A minibinder against a DUF6194 protein from Deinococcus

The starting design was a minibinder of 66 residues and four helices, set against a loop-rich surface of a DUF6194 domain-containing protein from Deinococcus. All structures and outcomes described here were computed, and none was measured.

Target sequence: MPRPFLTVLRNSGGMDEQEMLTALRELFPRAEVTEAMNAFFWFAEGDERKLMPFLTLVTTDEHDRASRLSREGAYRLNFSLTPAEYASRFGPLPKARADWGVVDTGFDYAAPDRLMPHPIYAPLGWACIVRPGRESFEALVPLLRAAYERALT

Starting binder sequence: MSKIEKLKKKMSKESLKFFDEAYEEFKEYFKEKGVDDEEDIEDLIEAGGVPFLELPVERKLEEEKK

Predicted structure:
């Protein structure tokens, strides 16, 4: 049986963008959030350099096209893991080299509600999830908190 | 022309200085994360760009206006 083609994620379930932004603000009330270039960037308070966010929310395909975020209602959370956290879920960090920077990890990067390697920054230990449901988000909270706590130090 | 090259063409001399400094710091970050090959680092920066390079440069440009 062929799978239905989805061109709009808004009606397929998952937390919408505003629900996610509200939840993240409640989770990280002291973090500094920058909105720029159709994305949101979270920095730990006290991060003097602000070179690396610990969490981002991307809503468009302007940065990369791996997750087809131009679909209405689509967005992707991206966050860092330690090599050990990454390896326990996906195996060792991949090498960087792939066509146009997208790493072939075997995942469908456009699939919603599935934790997976970041399509570009998996070599740095980053993971991502497209439009997670509430249960998936709640399950991710410990990983998000750990990323935040690492950025504080 | 790459996204990074297009961005650099719009920068002042002062902003290019900040760009070079940020770029070197990202290279050190990638090496600390275990990405040792210079070509791989350059490919990662070019492919992803925004959270690792363009944002801090734009922030520094905004600070210069004040």
């Amino acid at each position: 049986m062929p799978r239905p083609f989805l061109t709009v994620l808004r009606n397929s379930g998952g937390m919408d963008e505003q629900e996610m932004l509200t939840a993240l603000r409640e989770l990280f009330p002291r973090a500094e959030v920058t909105e720029a270039m159709n994305a949101f960037f979270w920095f730990a308070e006290g991060d003097e350099r602000k070179l690396m966010p610990f969490l981002t929310l991307v809503t468009t395909d302007e940065h990369d096209r791996a997750s087809r975020l131009s679909r209405e209602g689509a967005y992707r959370l991206n966050f860092s893991l330690t090599p050990a956290e990454y390896a326990s879920r996906f195996g060792p960090l991949p090498k960087a080299r792939a066509d146009w920077g997208v790493v072939d990890t075997g995942f469908d990067y456009a699939a919603p509600d599935r934790l997976m390697p970041h399509p570009i920054y998996a070599p740095l230990g980053w993971a991502c999830i497209v439009r997670p449901g509430r249960e998936s988000f709640e399950a991710l909270v410990p990983l998000l908190r750990a990323a935040y706590e690492r950025a504080l130090t | 022309m790459s996204k990074i090259e297009k961005l650099k063409k719009k920068m002042s001399k002062e902003s290019l200085k900040f760009f070079d400094e940020a770029y070197e710091e990202f290279k050190e970050y990638f090496k600390e994360k275990g990405v040792d090959d210079e070509e791989d680092i350059e490919d990662l920066i070019e492919a992803g760009g925004v959270p690792f390079l363009e944002l801090p440069v734009e922030r520094k440009l905004e600070e210069e206006k004040k």

Binder helix 2 laid E25, F26 and Y29 against the target loop carrying R49, L51 and M52, while its F30 and K33 reached target L124. On helix 3, binder D40 and L44 met target A96, and L44 also touched target I120 and Y121. The backbone at binder G48 and G49 hydrogen-bonded to that tyrosine. Helix 4 covered target M37, F41, F43, M52 and Y121, largely through binder P51, F52 and L55, and its R59 reached target K50. Each variant introduced mutations into the binder, starting from the best design so far.

The first variant, F26->Y, added a hydroxyl to a ring that lay against target L51 and M52. Predicted affinity was essentially unchanged, and the mutation was not kept. The tyrosine hydrogen-bonded to the backbone of target L51 but left M52. Among other shifts, binder G49 lost its bond to target Y121, so gains and losses may have cancelled.

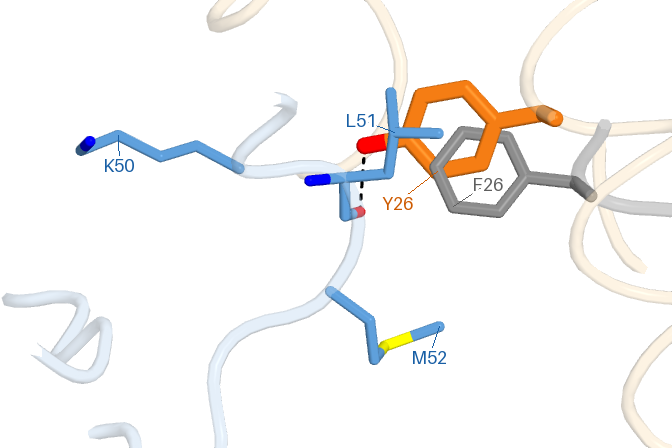
Binder F26->Y beside target K50, L51 and M52, with the old side chain in gray, the new one in orange and target residues in blue. Here and below, any dashes link polar atoms that lie close in one sampled model; the text follows the consensus of the predictions, so the two can differ.

Y29->L replaced a helix 2 tyrosine that rested on target M52. The modelled interface deteriorated, and the binder could not be placed reliably. Methionine often packs well against an aromatic face, which a branched leucine may have been unable to imitate.

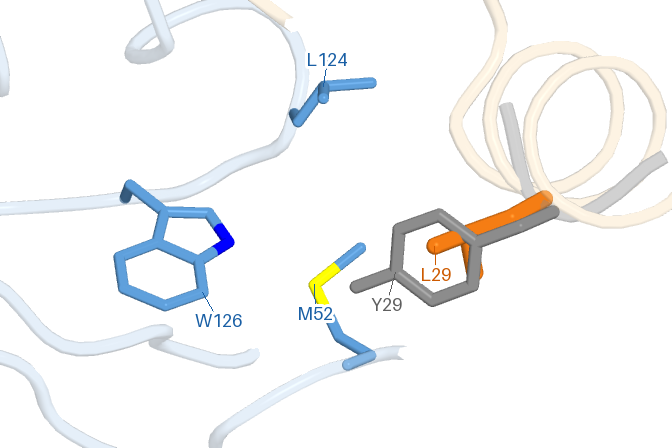
Binder Y29->L with target M52, L124 and W126.

In K3->R/S15->A, the helix 1 lysine had only grazed target E62 and H63, and the helix 2 serine had no lasting target contact. The modelled interaction stayed about as strong, and neither mutation was retained. The arginine brushed target W100 and the alanine found no partner, as might be expected of peripheral positions.

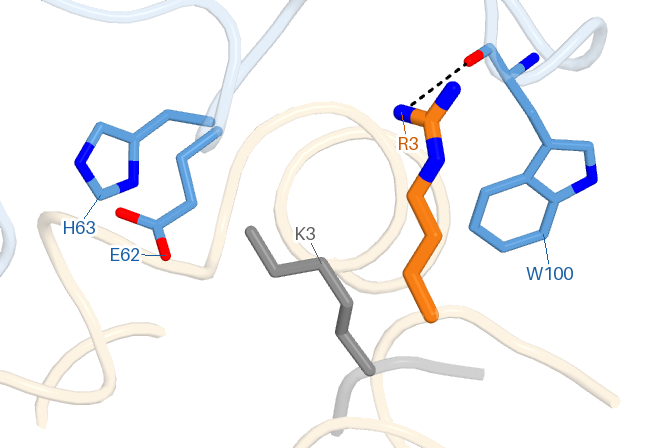
Binder K3->R with target E62, H63 and W100.

F26->L/K65->E exchanged the ring on target L51 and M52 for a smaller aliphatic group and reversed a charge at the end of helix 4, outside the interface. Predicted affinity fell. No dependable arrangement of the complex emerged, so the loss could not be assigned to either mutation.

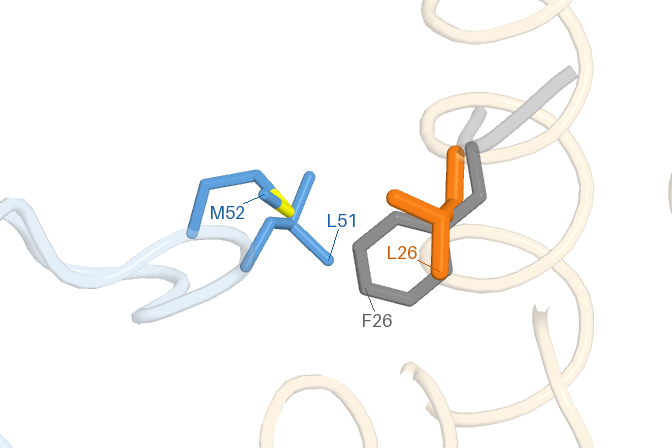
Binder F26->L with target L51 and M52.

F26->L/L44->I combined the same replacement with a change to the helix 3 leucine that touched target A96, I120 and Y121. The modelled interaction got weaker, and the binder's position became uncertain. Isoleucine branches nearer the backbone and suits helices less well, which may have mattered, but it was not tested alone.

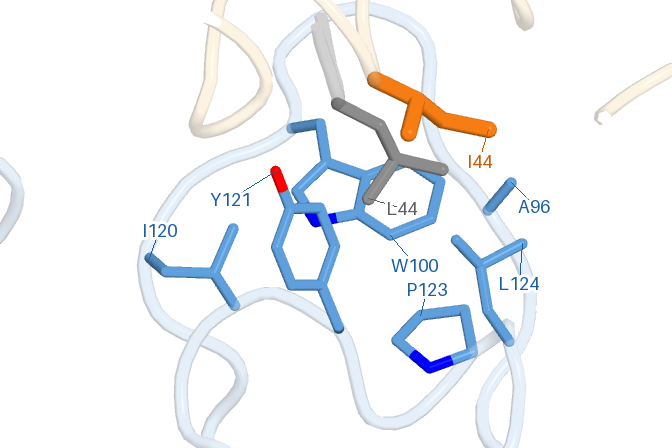
Binder L44->I among target residues including A96, I120 and Y121.

E25->R reversed the charge of a glutamate that formed a salt bridge with target R49 and leaned on L51. The modelled interface deteriorated, leaving the starting design still the best so far. There was no trustworthy pose to inspect, but replacing an ion pair with neighbouring positive charges was a plausible cause.

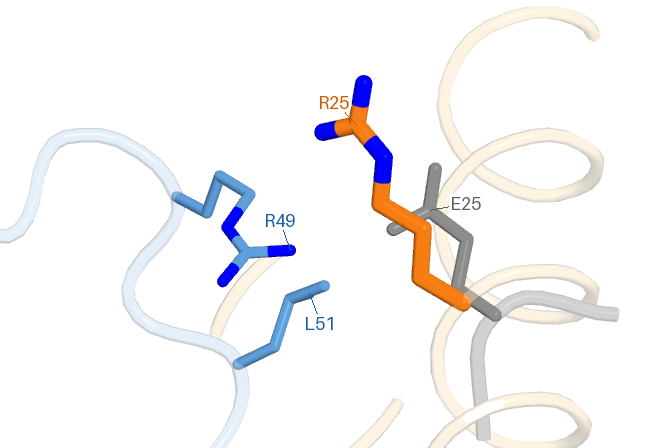
Binder E25->R with target R49 and L51.

K9->E/F26->L altered a helix 1 lysine with no regular target partner, together with the phenylalanine on target L51 and M52. Predicted affinity rose, and this became the best design so far. The leucine kept both hydrophobic contacts, while binder E9 stayed off the target. An aromatic ring was therefore dispensable at position 26, but the same leucine had appeared in two poorer variants. The accompanying mutations evidently mattered, and the contacts did not explain the gain.

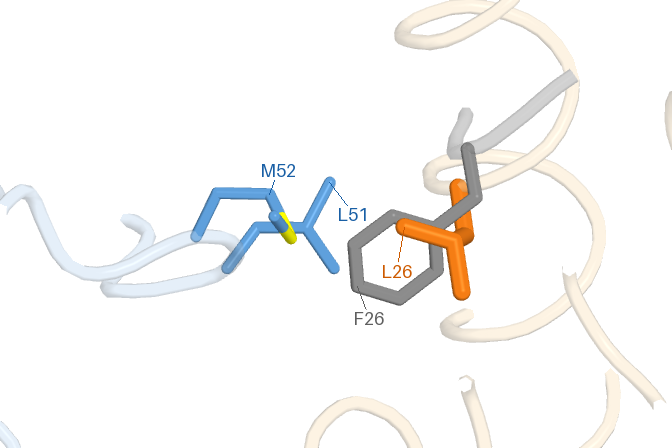
Binder F26->L alongside target L51 and M52.

On this new background, E25->L put a hydrophobic side chain in place of the glutamate that paired with target R49 and touched L51. The modelled interaction got much weaker, with no well-defined docking. Since neither leucine nor arginine could stand in, a negative charge near the target's arginine was probably valuable.

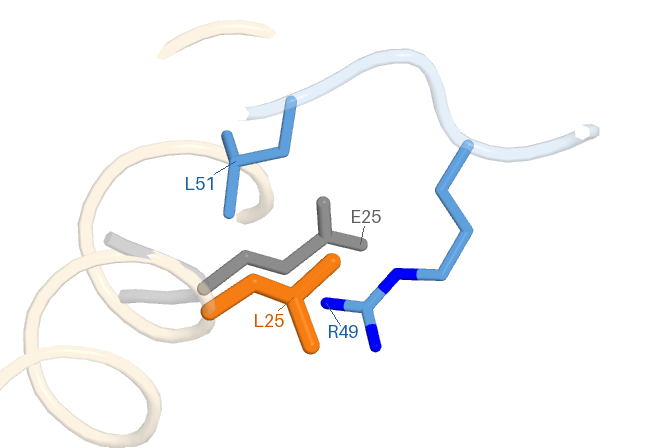
Binder E25->L with target R49 and L51, the variant superimposed on the earlier design's pose.

R59->M changed the helix 4 arginine that lay along target K50 and hydrogen-bonded to its backbone. Predicted affinity fell sharply, and the complex could not be modelled with confidence. Methionine is also long and flexible, but its side chain cannot donate a hydrogen bond, suggesting that the arginine's polar tip was the important part.

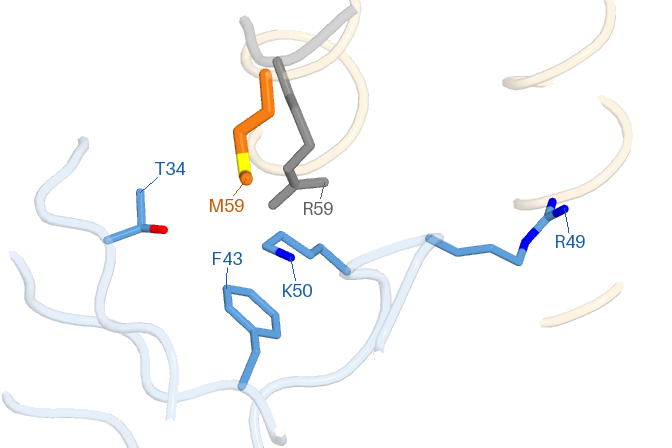
Binder R59->M with target T34, F43, R49 and K50.

D43->A/E54->K replaced two acidic residues, a helix 3 aspartate that skimmed target A98 and a helix 4 glutamate resting on target M37. The modelled interface improved greatly, and both mutations were carried forward. The alanine settled against target A98, and the lysine kept the contact with M37. Binder D40 also gained a contact with target R97 and a hydrogen bond to the backbone of A98. A small, uncharged side chain may have let helix 3 approach this loop, which includes the acidic target D99. Reducing the binder's negative charge could also have helped, and the two mutations were not separated.

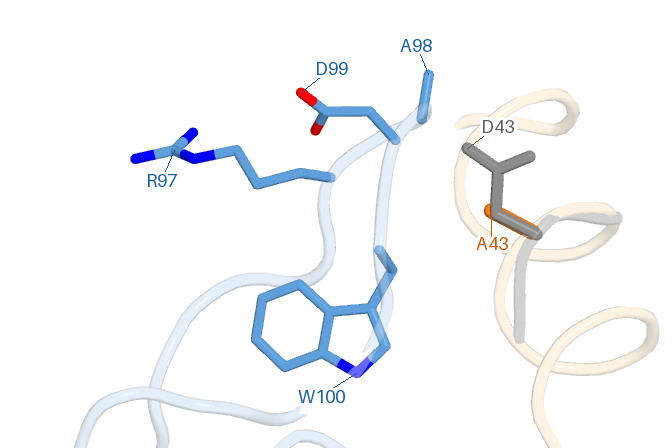
Binder D43->A with target R97, A98, D99 and W100.

K33->S/R59->Q shortened both a lysine in slight contact with target L124 and the arginine bonded to the backbone of target K50. A large fall in predicted affinity followed, and the binding geometry was unresolved. Glutamine can donate hydrogen bonds but lacks arginine's reach and charge. That reading agreed with the methionine result, although the serine may have contributed.

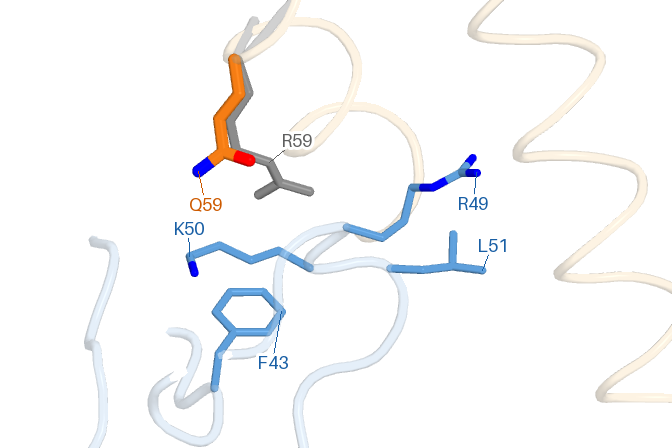
Binder R59->Q with target F43, R49, K50 and L51.

Y29->E introduced an acid where the tyrosine now covered both target L51 and M52. The modelled interface deteriorated markedly. The glutamate formed a salt bridge with target R49 and still touched M52, but neither it nor binder E25 packed against target L51. The new ion pair apparently could not repay the lost hydrophobic cover. Together with the leucine tried earlier, this suggested that position 29 needed a broad ring.

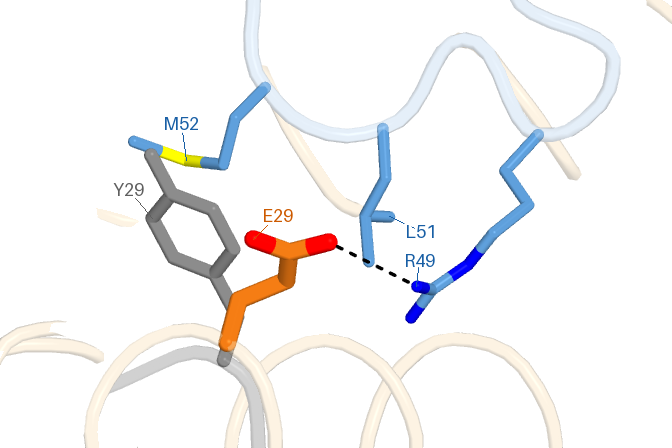
Binder Y29->E with target R49, L51 and M52.

A22->S/I45->L involved two marginal contacts, the helix 2 alanine with target L51 and the helix 3 isoleucine with target Y121. The modelled interaction got weaker. Neither replacement touched the target consistently, and binder D40 lost its hydrogen bond to target A98. Altered packing between the binder's own helices might have caused this, through either mutation.

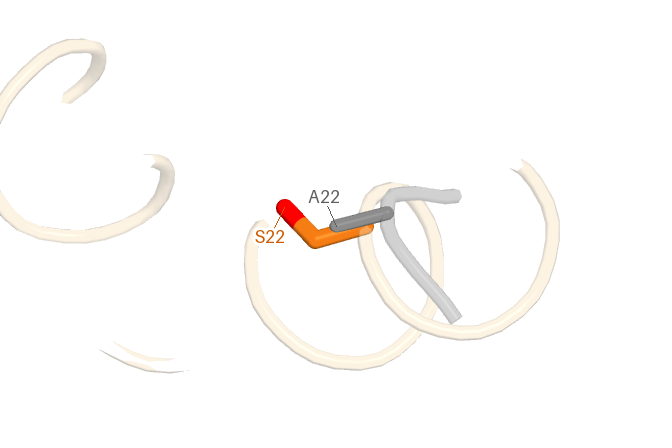
Binder A22->S, with no target residue near enough to be drawn.

In F30->H/P51->L, the phenylalanine had packed against target Y121 and L124, and the proline, early in helix 4, against target M37, F41 and H63. Predicted affinity dropped steeply, and no convincing placement was found. Histidine brought polarity to a hydrophobic contact, while leucine added bulk and removed proline's backbone constraint. Either could have spoiled the fit.

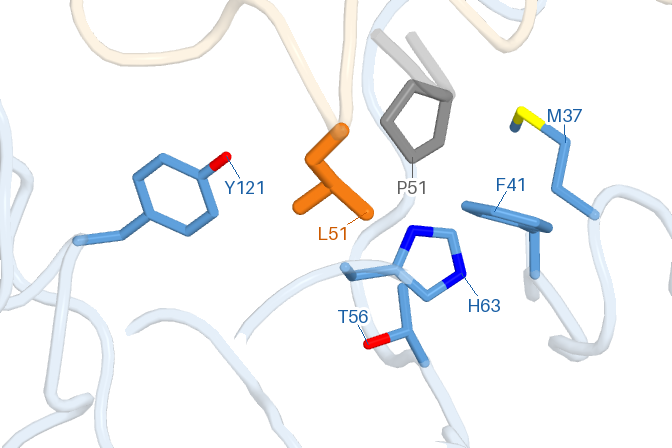
Binder P51->L with target M37, F41, T56, H63 and Y121.

P56->A replaced a proline farther along helix 4, which by then had no persistent target contact. The modelled interface improved, and the mutation joined the best design so far. The alanine only brushed target L51. Elsewhere, binder K3 gained a hydrogen bond to the backbone of target H63, binder F30 reached target M52, and binder L26 left target L51. Alanine restores a backbone hydrogen-bond donor, so a more regular helix may have adjusted how the whole binder sat.

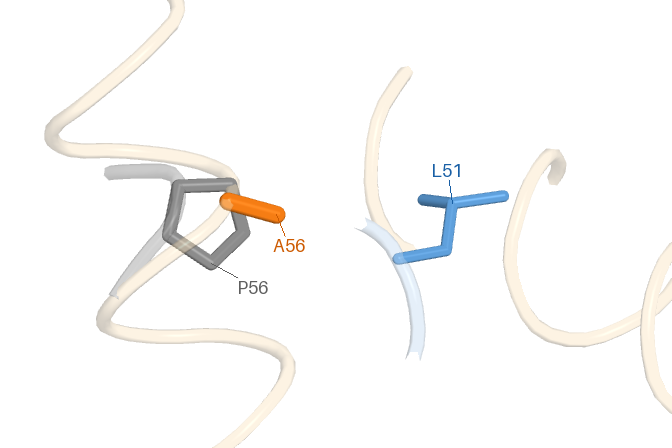
Binder P56->A with target L51.

A47->L enlarged a helix 3 residue on the fringe of target H63, G101 and I120. Predicted affinity held about level, and the alanine stayed. The leucine did pack against target G101 and I120, and the contacts did not reveal why this brought no benefit.

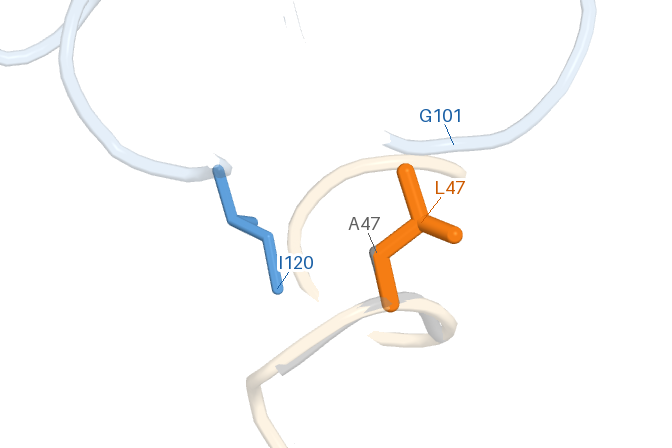
Binder A47->L with target G101 and I120.

S12->N/K13->P changed a loop residue and the first residue of helix 2, neither of which engaged the target. The modelled interaction was little altered, and the pair was not adopted. Both positions remained outside the interface, although binder K3 lost its bond to target H63. Proline is usually tolerated at the start of a helix, which may explain the neutral result.

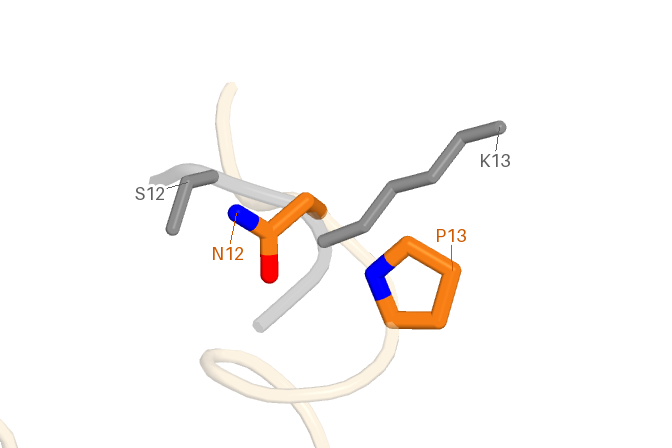
Binder S12->N/K13->P, with the old binder superimposed on the new pose and no target residue near enough to be drawn.

The best design overall carried K9->E/F26->L/D43->A/E54->K/P56->A. Its predicted affinity was far above that of the starting design, and its interface was modelled with confidence.

Final binder sequence: MSKIEKLKEKMSKESLKFFDEAYEELKEYFKEKGVDDEEDIEALIEAGGVPFLKLAVERKLEEEKK

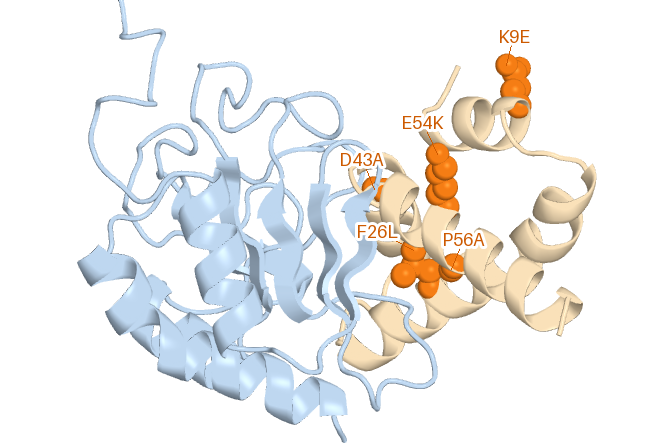
The whole final complex, with the target in pale blue, the binder in pale orange and the side chains that differ from the start as orange spheres.

Against this target, the predictions favored a hydrophobic centre bordered by specific polar contacts. On helix 2, this meant an aromatic Y29 over target L51 and M52, with leucine or an aromatic residue at position 26. Binder F30, L44, P51, F52 and L55 covered the surface around target M37, F41, F43, Y121 and L124, although none was mutated alone. At the border, the preferred design retained R59 beside target K50 and an acidic E25, even though the salt bridge to target R49 had finally passed to binder E32. Hydrogen bonds joined the binder backbone at L44, G48 and G49 to target Y121, and binder D40 to the backbone of target A98.

The predictions also favored a small alanine at binder position 43 together with lysine at 54, and alanine over proline at 56. Extra bulk at 47 offered no clear advantage. The changes to avoid, by these predictions, were removing the ring at 29, even in exchange for a salt bridge, making 25 hydrophobic or positive, and giving up the arginine at 59.